The target is an acyl dehydratase from Actinomycetes.

Target sequence: MTLDTQTYAVTRADLVAYAEASGDHNPIHQDEDVARSVGLPGVIAHGMYTMALAARAVATWFPGAEVVSLGCKFTSPVVVPAEGAVDVVVAGEVKSSEDGLTTVALTVTSAGQKVLGMPKAVVRADG

Starting nanobody, numbered sequentially rather than by an antibody scheme: QVQLQESGGGLVQAGGSLRLSCAASGSISFIDVLTWYRQAPGKQREWVATMFDDEGDLYASSVEGRFTLSRDNAKNTVYLQMNSLKPEDTAVYYCNLLQGKDHYWGQGTQVTVSS

The predicted pose of the binder on its target:
Amino acid sequence: MTLDTQTYAVTRADLVAYAEASGDHNPIHQDEDVARSVGLPGVIAHGMYTMALAARAVATWFPGAEVVSLGCKFTSPVVVPAEGAVDVVVAGEVKSSEDGLTTVALTVTSAGQKVLGMPKAVVRADG
Amino acid sequence: QVQLQESGGGLVQAGGSLRLSCAASGSISFIDVLTWYRQAPGKQREWVATMFDDEGDLYASSVEGRFTLSRDNAKNTVYLQMNSLKPEDTAVYYCNLLQGKDHYWGQGTQVTVSS
Repeated sequence: MTLDTQTYAVTRADLVAYAEASGDHNPIHQDEDVARSVGLPGVIAHGMYTMALAARAVATWFPGAEVVSLGCKFTSPVVVPAEGAVDVVVAGEVKSSEDGLTTVALTVTSAGQKVLGMPKAVVRADG
Repeated sequence: QVQLQESGGGLVQAGGSLRLSCAASGSISFIDVLTWYRQAPGKQREWVATMFDDEGDLYASSVEGRFTLSRDNAKNTVYLQMNSLKPEDTAVYYCNLLQGKDHYWGQGTQVTVSS
């Protein structure tokens, strides 16, 4: 079962706010010169911010359900432009529903590239 | 004061493997961003790979699939496993540690791949 695709706009201001909230002030998320110096094409979103967007999508699809697990690896960065936004697109497919647990295979992309490696969520569905 | 020491370079035949080490010492709390560069004679320094603490590792397209980063936090050491080596991989390999906006460089280790 294919779930409704969720699209989230991400700006440099979002990253500043996330840095303040999370305490992750690594300059690759705010300083373009530093980011480029380590091989990145520009400022990137925190990997955990991208995972939080995936978790938000799961909560949207399964309101009231408990997220039992959400796992992935970080693969390609989400590059955030100096002005405007970049989209993070979260797609989902229900793979199984057994013993009150629903397994969702996720696809998380930005600028046409997968940014999380084989992301998967398991939720405890209502009744 | 942070000090970096590369090791593990040497002479290897094409198709072979080497594992480089970058050991960090001194006033270091953790390895946040560690980058490998290489420089062949007469060429500009080239970015090879970057290890992050909490992001996915990055590789230059010329080495992706052949080189792999790993770390041993107990030793403050990052490794570059280099497989399927080619003569064009011949260079001095340097590690760089970024802490804040400060870069720290090692002295380099020579890798020579014979055809």

All structures and effects on binding described here are a prediction model's estimates, not measurements.

## Trial 1: E55G

Predicted affinity following E55G turns out lower. In the starting design, our first baseline, this CDR2 glutamate hydrogen-bonds to the target's H29 and G47 backbone and rests against its I44 and H46. With glycine the model cannot place the binder reliably, plausibly because the side chain making those contacts is gone.

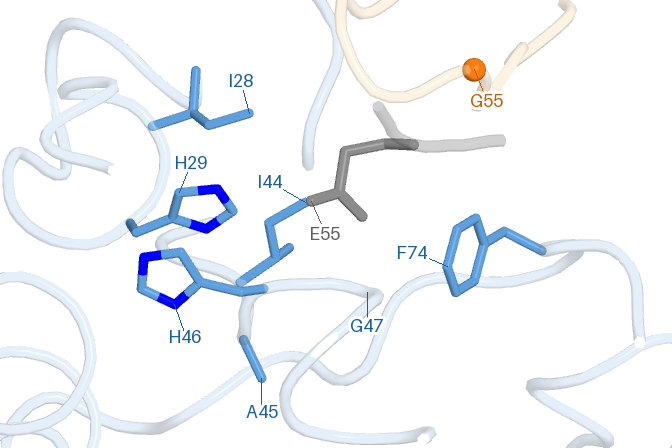
E55G laid onto the earlier design's pose, with the old side chain gray, the new residue orange, and target residues including H29, I44, H46 and G47 blue. Throughout, dashed lines are the polar contacts of just the one model drawn; the text counts only contacts that most of the models share.

## Trial 2: G56M

In silico, the G56M variant's affinity improves over the baseline. The CDR2 glycine only grazes target F74, whereas methionine reaches S76 and P77 in the same loop, and proline's ring is a natural partner for a flexible, nonpolar side chain.

The pose also shifts. Binder W47 gains a hydrogen bond to the target's V38 backbone, and binder L58 and L98 settle against target G39 and P27, respectively. Binder D54 escapes the like charge of target D24, while binder E55 loses its bond to the target's G47 backbone. The gain may reflect this rearrangement as well as the new packing. G56M is carried forward.

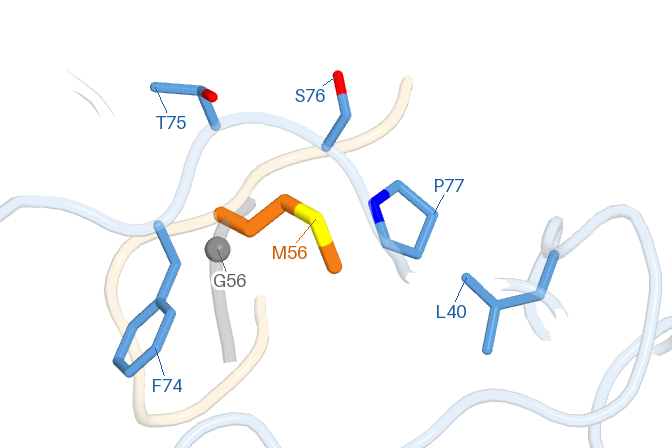
G56M with target L40 and F74 through P77.

## Trial 3: T50R/F52L

If T50R/F52L is applied, binding is predicted to stay about flat. In CDR2, arginine keeps threonine's hydrogen bond to the target's V38 backbone but not its packing there. F52 lies against target I28, V38 and L40, while the smaller leucine merely brushes I28 and I44.

As the pose moves, binder D32 gains contact with target N26, and binder V33 with target I28. Framework Y37 and W47, however, lose their hydrogen bonds to the target's S37 and V38 backbone. Gains and losses seem to cancel, and neither swap is kept.

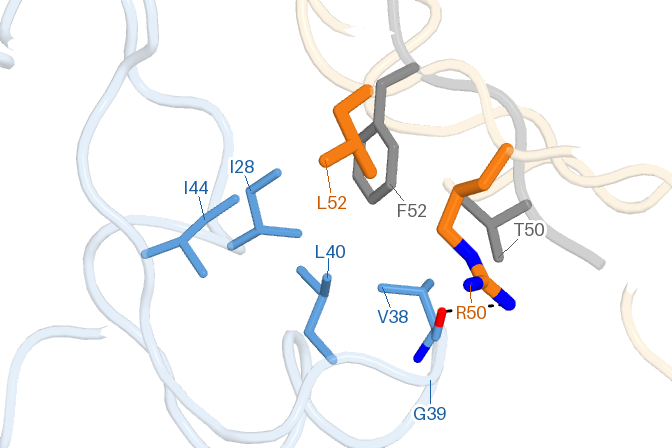
T50R/F52L with target I28, V38, G39, L40 and I44.

## Trial 4: M56H

Computed affinity following M56H comes out lower. Histidine still lies against target S76 and P77, and even adds a hydrogen bond to the backbone of target T75, so the contacts alone do not explain the drop. Perhaps stripping water from the polar ring costs more than the bond returns. Methionine stays.

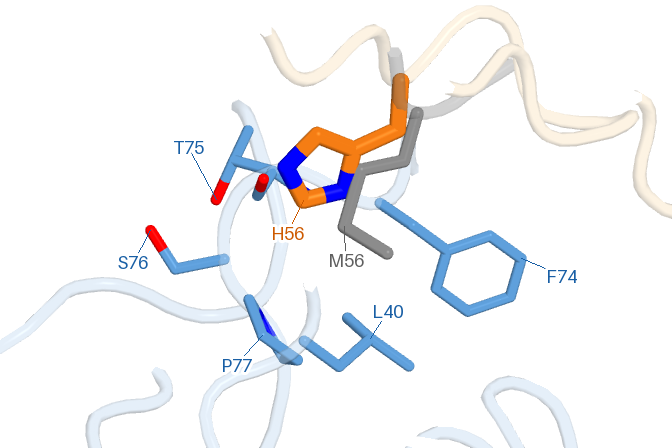
M56H with target L40 and F74 through P77.

## Trial 5: L58H

In silico, L58H sends affinity far below the baseline. This CDR2 leucine sits against target G39 and L40, and with histidine no dependable pose emerges. A polar ring is probably a poor substitute in a leucine-to-leucine contact.

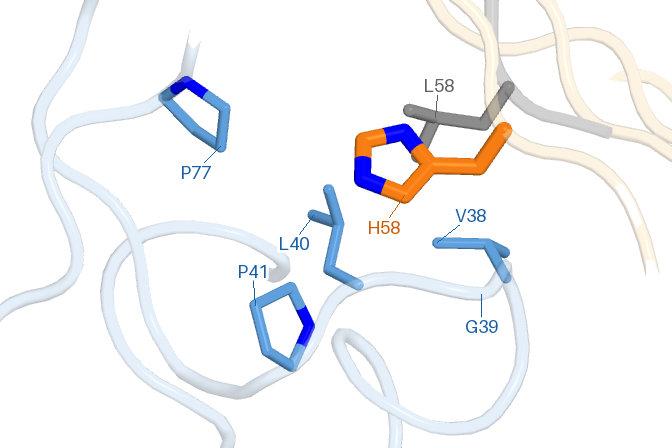
L58H with target V38 through P41, and P77.

## Trial 6: D54E

With D54E, binding is expected to go down. Both acids contact target F74 from CDR2, and the longer glutamate also hydrogen-bonds to the target's G47 backbone. But it brings negative charge close to target D24 again, and binder L58 slips off target G39. Those costs may outweigh the added bond.

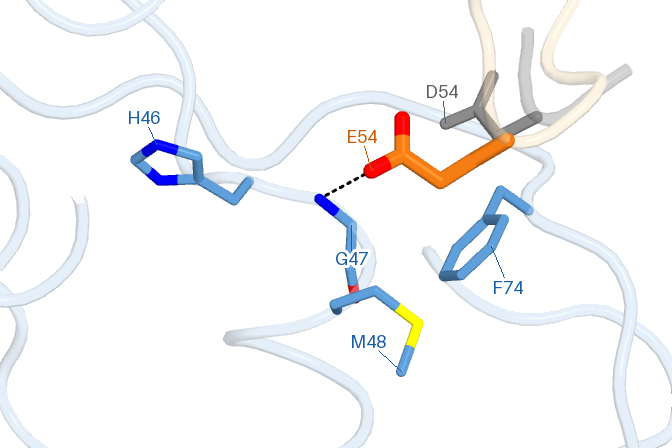
D54E with target H46, G47, M48 and F74.

## Trial 7: D32E/F52Q

Predicted affinity following D32E/F52Q turns out much lower. In the baseline, CDR1's D32 hydrogen-bonds to target N26 and lies near the like charge of target D24, while binder F52 covers the target's hydrophobic I28, V38 and L40. The variant's pose is too uncertain to read. A longer acid near D24 or a polar amide on that patch could each do harm, but this trial cannot separate them.

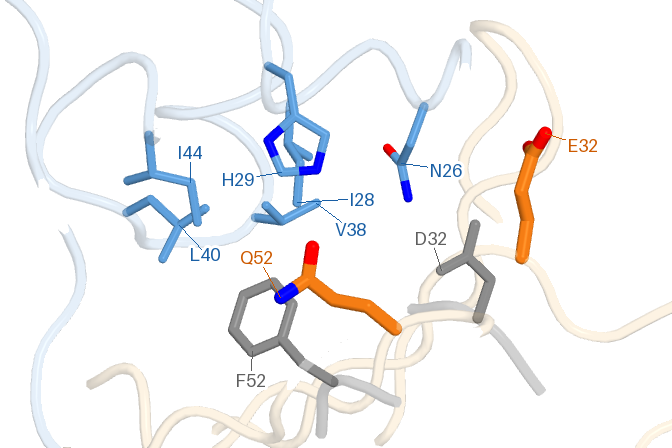
D32E/F52Q with target residues including N26, I28, V38 and L40.

## Trial 8: V33I

The V33I variant's modelled affinity declines relative to the baseline. Either side chain at this CDR1 position touches target V38, but with isoleucine binder L58 loses target G39 and binder L98 loses target P27. The extra carbon appears to disturb the fit elsewhere without finding a new partner.

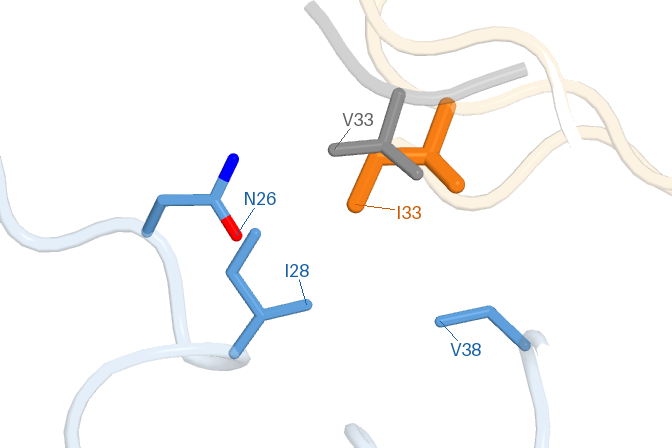
V33I with target N26, I28 and V38.

## Trial 9: L98V/G100Y

If L98V/G100Y is applied, predicted binding falls sharply. In the baseline's CDR3, L98 leans on target P27, and G100 skims the target's H25, N26 and P27. The model finds no convincing placement for the variant. Valine may be too short, or tyrosine too bulky for the glycine's place, and either or both could be responsible.

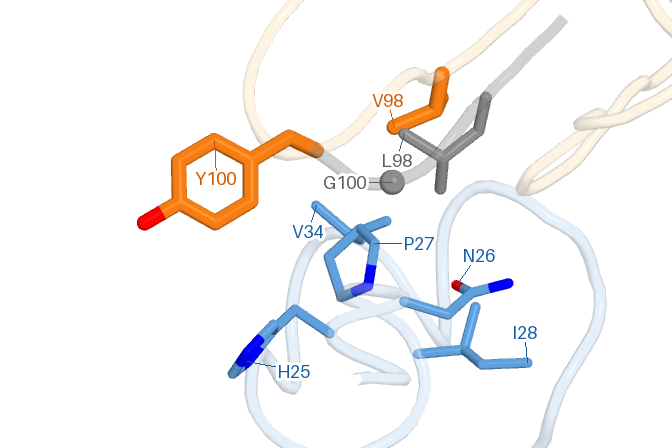
L98V/G100Y with target H25 through I28, and V34.

## Trial 10: L58Y

Computed affinity following L58Y is far lower. Leucine's fit against target G39 and L40 gives way to an unreliable pose. Tyrosine has plenty of nonpolar surface, so taken with histidine this suggests that shape matters here, and that a flat ring cannot stand in for a branched aliphatic chain.

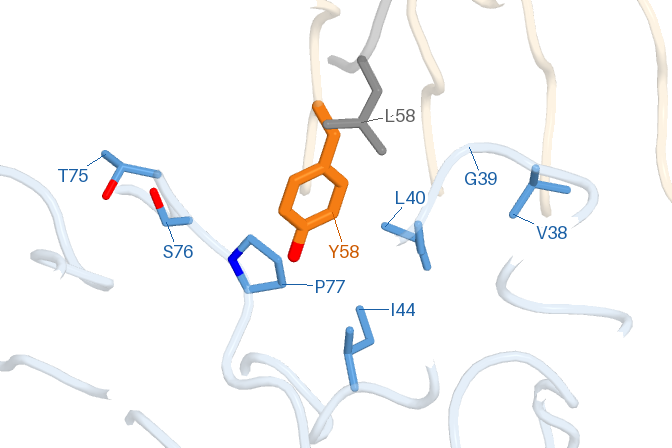
L58Y with target residues including G39, L40, I44 and P77.

## Trial 11: L58G

In silico, the L58G variant's affinity drops steeply from the baseline. Glycine leaves no side chain to meet target G39 and L40, and again the binder has no trustworthy pose. Crowding cannot explain this one, so the simplest reading of all three swaps is that leucine's own packing is needed.

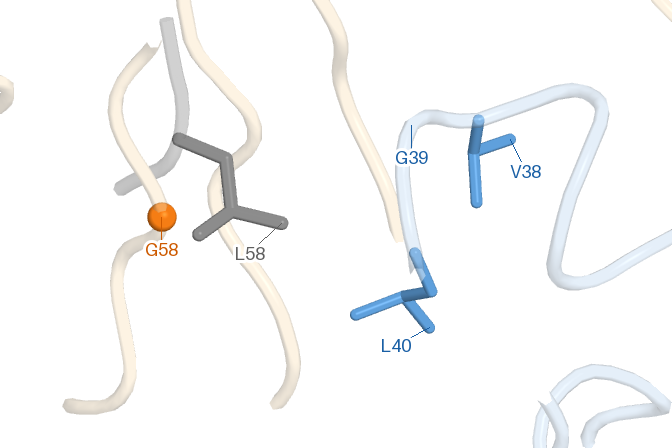
L58G with target V38, G39 and L40.

## Trial 12: G100V

With G100V, binding is predicted to weaken. Glycine lightly touches target H25, N26 and P27, and valine retains only a glancing contact with P27. Over in CDR2, E55 regains its bond to the target's G47 backbone, but D54 is back beside target D24. That repulsion may contribute, and CDR3 may also need glycine's small size or backbone freedom.

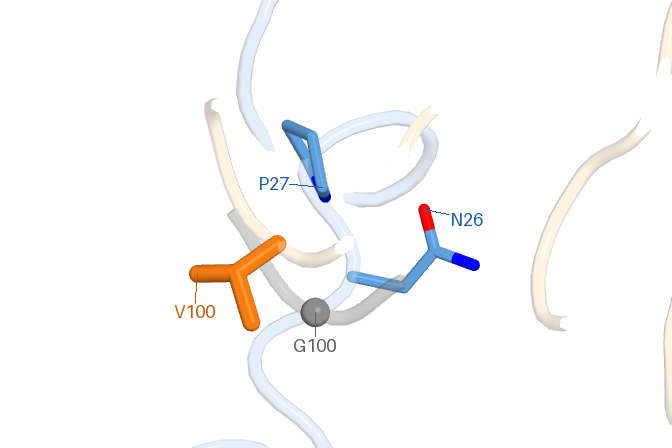
G100V with target N26 and P27.

## Trial 13: H103R

Predicted affinity following H103R turns out higher. This CDR3 histidine bonds to target S37 in the starting design but has no consistent partner in the current baseline. The longer arginine just reaches V34 and S37 on the target's helix, while binder L98 gains packing against target N26 and binder L58 loses target G39. Arginine's own contacts are so light that the benefit may be indirect. H103R joins G56M in the baseline.

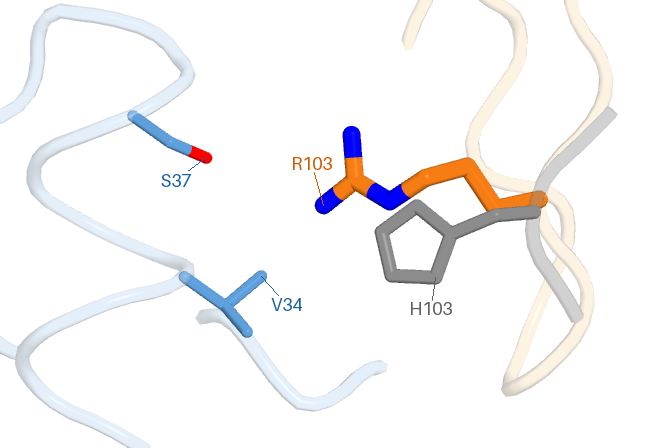
H103R with target V34 and S37.

## Trial 14: F52L/D57L

In silico, F52L/D57L improves affinity over the baseline. Phenylalanine's packing against target I28, V38 and L40 becomes leucine's faint contact with I28, L40 and I44. Binder position 57, also in CDR2, holds no lasting contact before or after, so the contacts do not account for the gain. F52L came out even when paired with T50R, but neither it nor D57L has been tried alone, and the credit belongs to the pair. Both are carried forward.

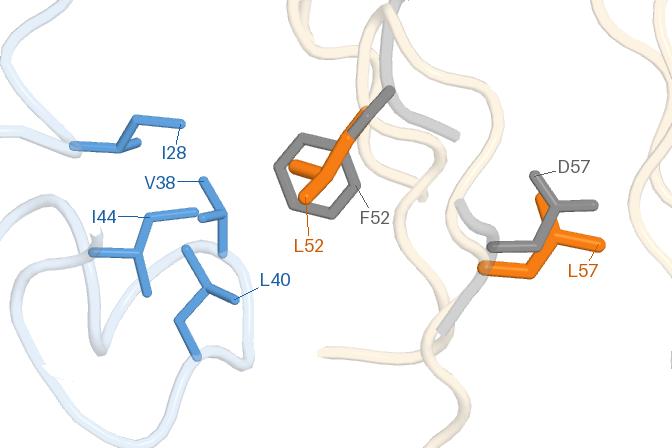
F52L/D57L with target I28, V38, L40 and I44.

## Trial 15: K101Y

If K101Y is applied, binding is expected to go down. The CDR3 lysine rests on target H25. Tyrosine instead lies against target P27, D31 and V34 and hydrogen-bonds to D31, and binder R103 gains a bond to target S37. But binder L98 loses its backbone hydrogen bond to target N26 and its packing against N26 and P27. That hold seems to be worth more than what tyrosine adds.

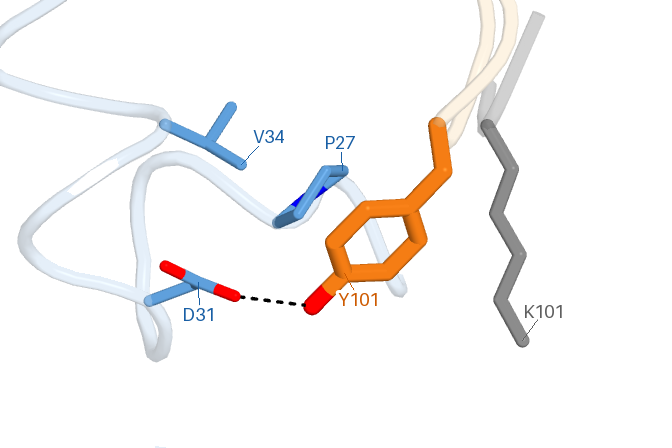
K101Y with target P27, D31 and V34, the old binder laid onto the new pose.

## Trial 16: I31L/K101Y

Modelled affinity following I31L/K101Y comes out lower. CDR1's I31 has no stable partner, whereas leucine meets target D24 and bonds through its backbone to target N26. Y101 and R103 make the same contacts as in the previous trial, and binder L98 again lets go of target N26 and P27. The repeated pattern points to tyrosine as the liability.

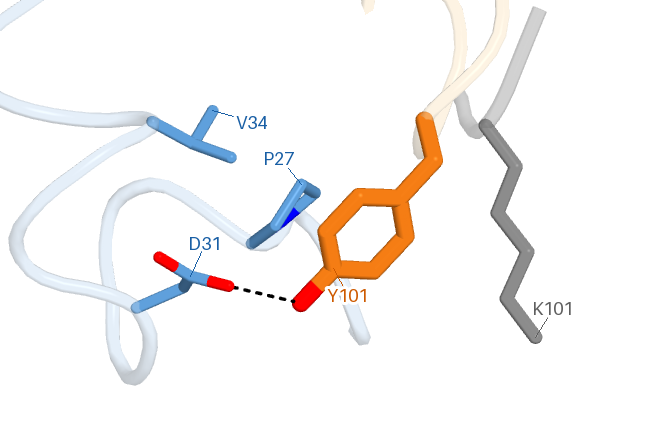
K101Y in the double swap, with target P27, D31 and V34 and the old binder laid onto the new pose.

## Trial 17: I31L

In silico, the I31L variant's affinity is about on par with the baseline. Leucine touches target D24 where isoleucine has no regular contact, but a nonpolar chain probably gains little against an acidic residue. This supports blaming K101Y for the double swap's decline. I31L is not kept.

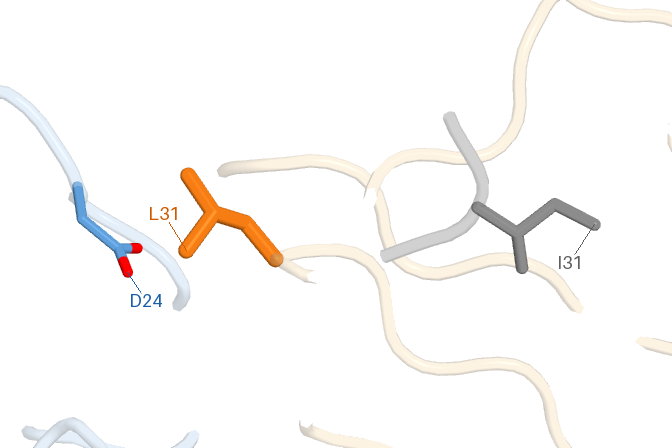
I31L with target D24, the old binder laid onto the new pose.

## What the target wants

The best design is that of trial 14, G56M/H103R/F52L/D57L. It is predicted to bind far better than the start, with moderate confidence in the modelled interface.

Final sequence: QVQLQESGGGLVQAGGSLRLSCAASGSISFIDVLTWYRQAPGKQREWVATMLDDEMLLYASSVEGRFTLSRDNAKNTVYLQMNSLKPEDTAVYYCNLLQGKDRYWGQGTQVTVSS

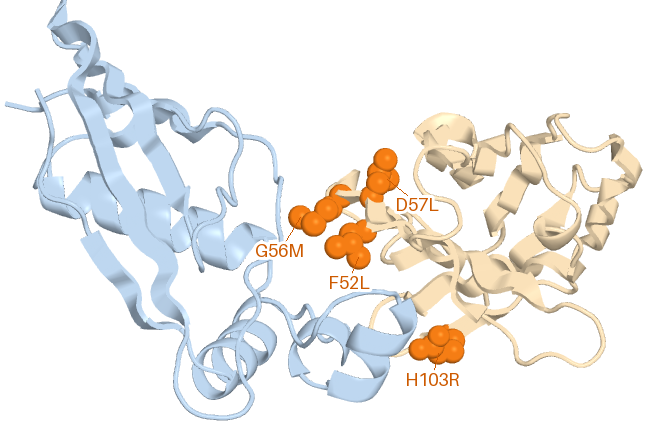
The whole final complex, with the target pale blue, the binder pale orange, and side chains that differ from the start as orange spheres.

The predictions favor nonpolar packing around hydrogen bonds to the target's backbone. Binder Y37, W47 and T50 supply those bonds at target S37 and V38, while a compact valine at binder position 33 fits against target I28 and V38. In CDR2, methionine at 56 covers the target's F74 to P77 loop and does better than glycine or histidine. Leucine at 58 meets target L40, and every replacement tried fares far worse. In CDR3, the favored arrangement keeps L98 on target N26 and P27, glycine at 100, and K101 on target H25.

Arginine at binder position 103 and the leucine pair at 52 and 57 are also favored, for less clear reasons, and glutamate at 55 is preferred to glycine. The predictions argue against bringing negative charge toward target D24, putting a ring or glycine at binder position 58, enlarging positions 33 or 100, and adding CDR3 contacts at the expense of L98.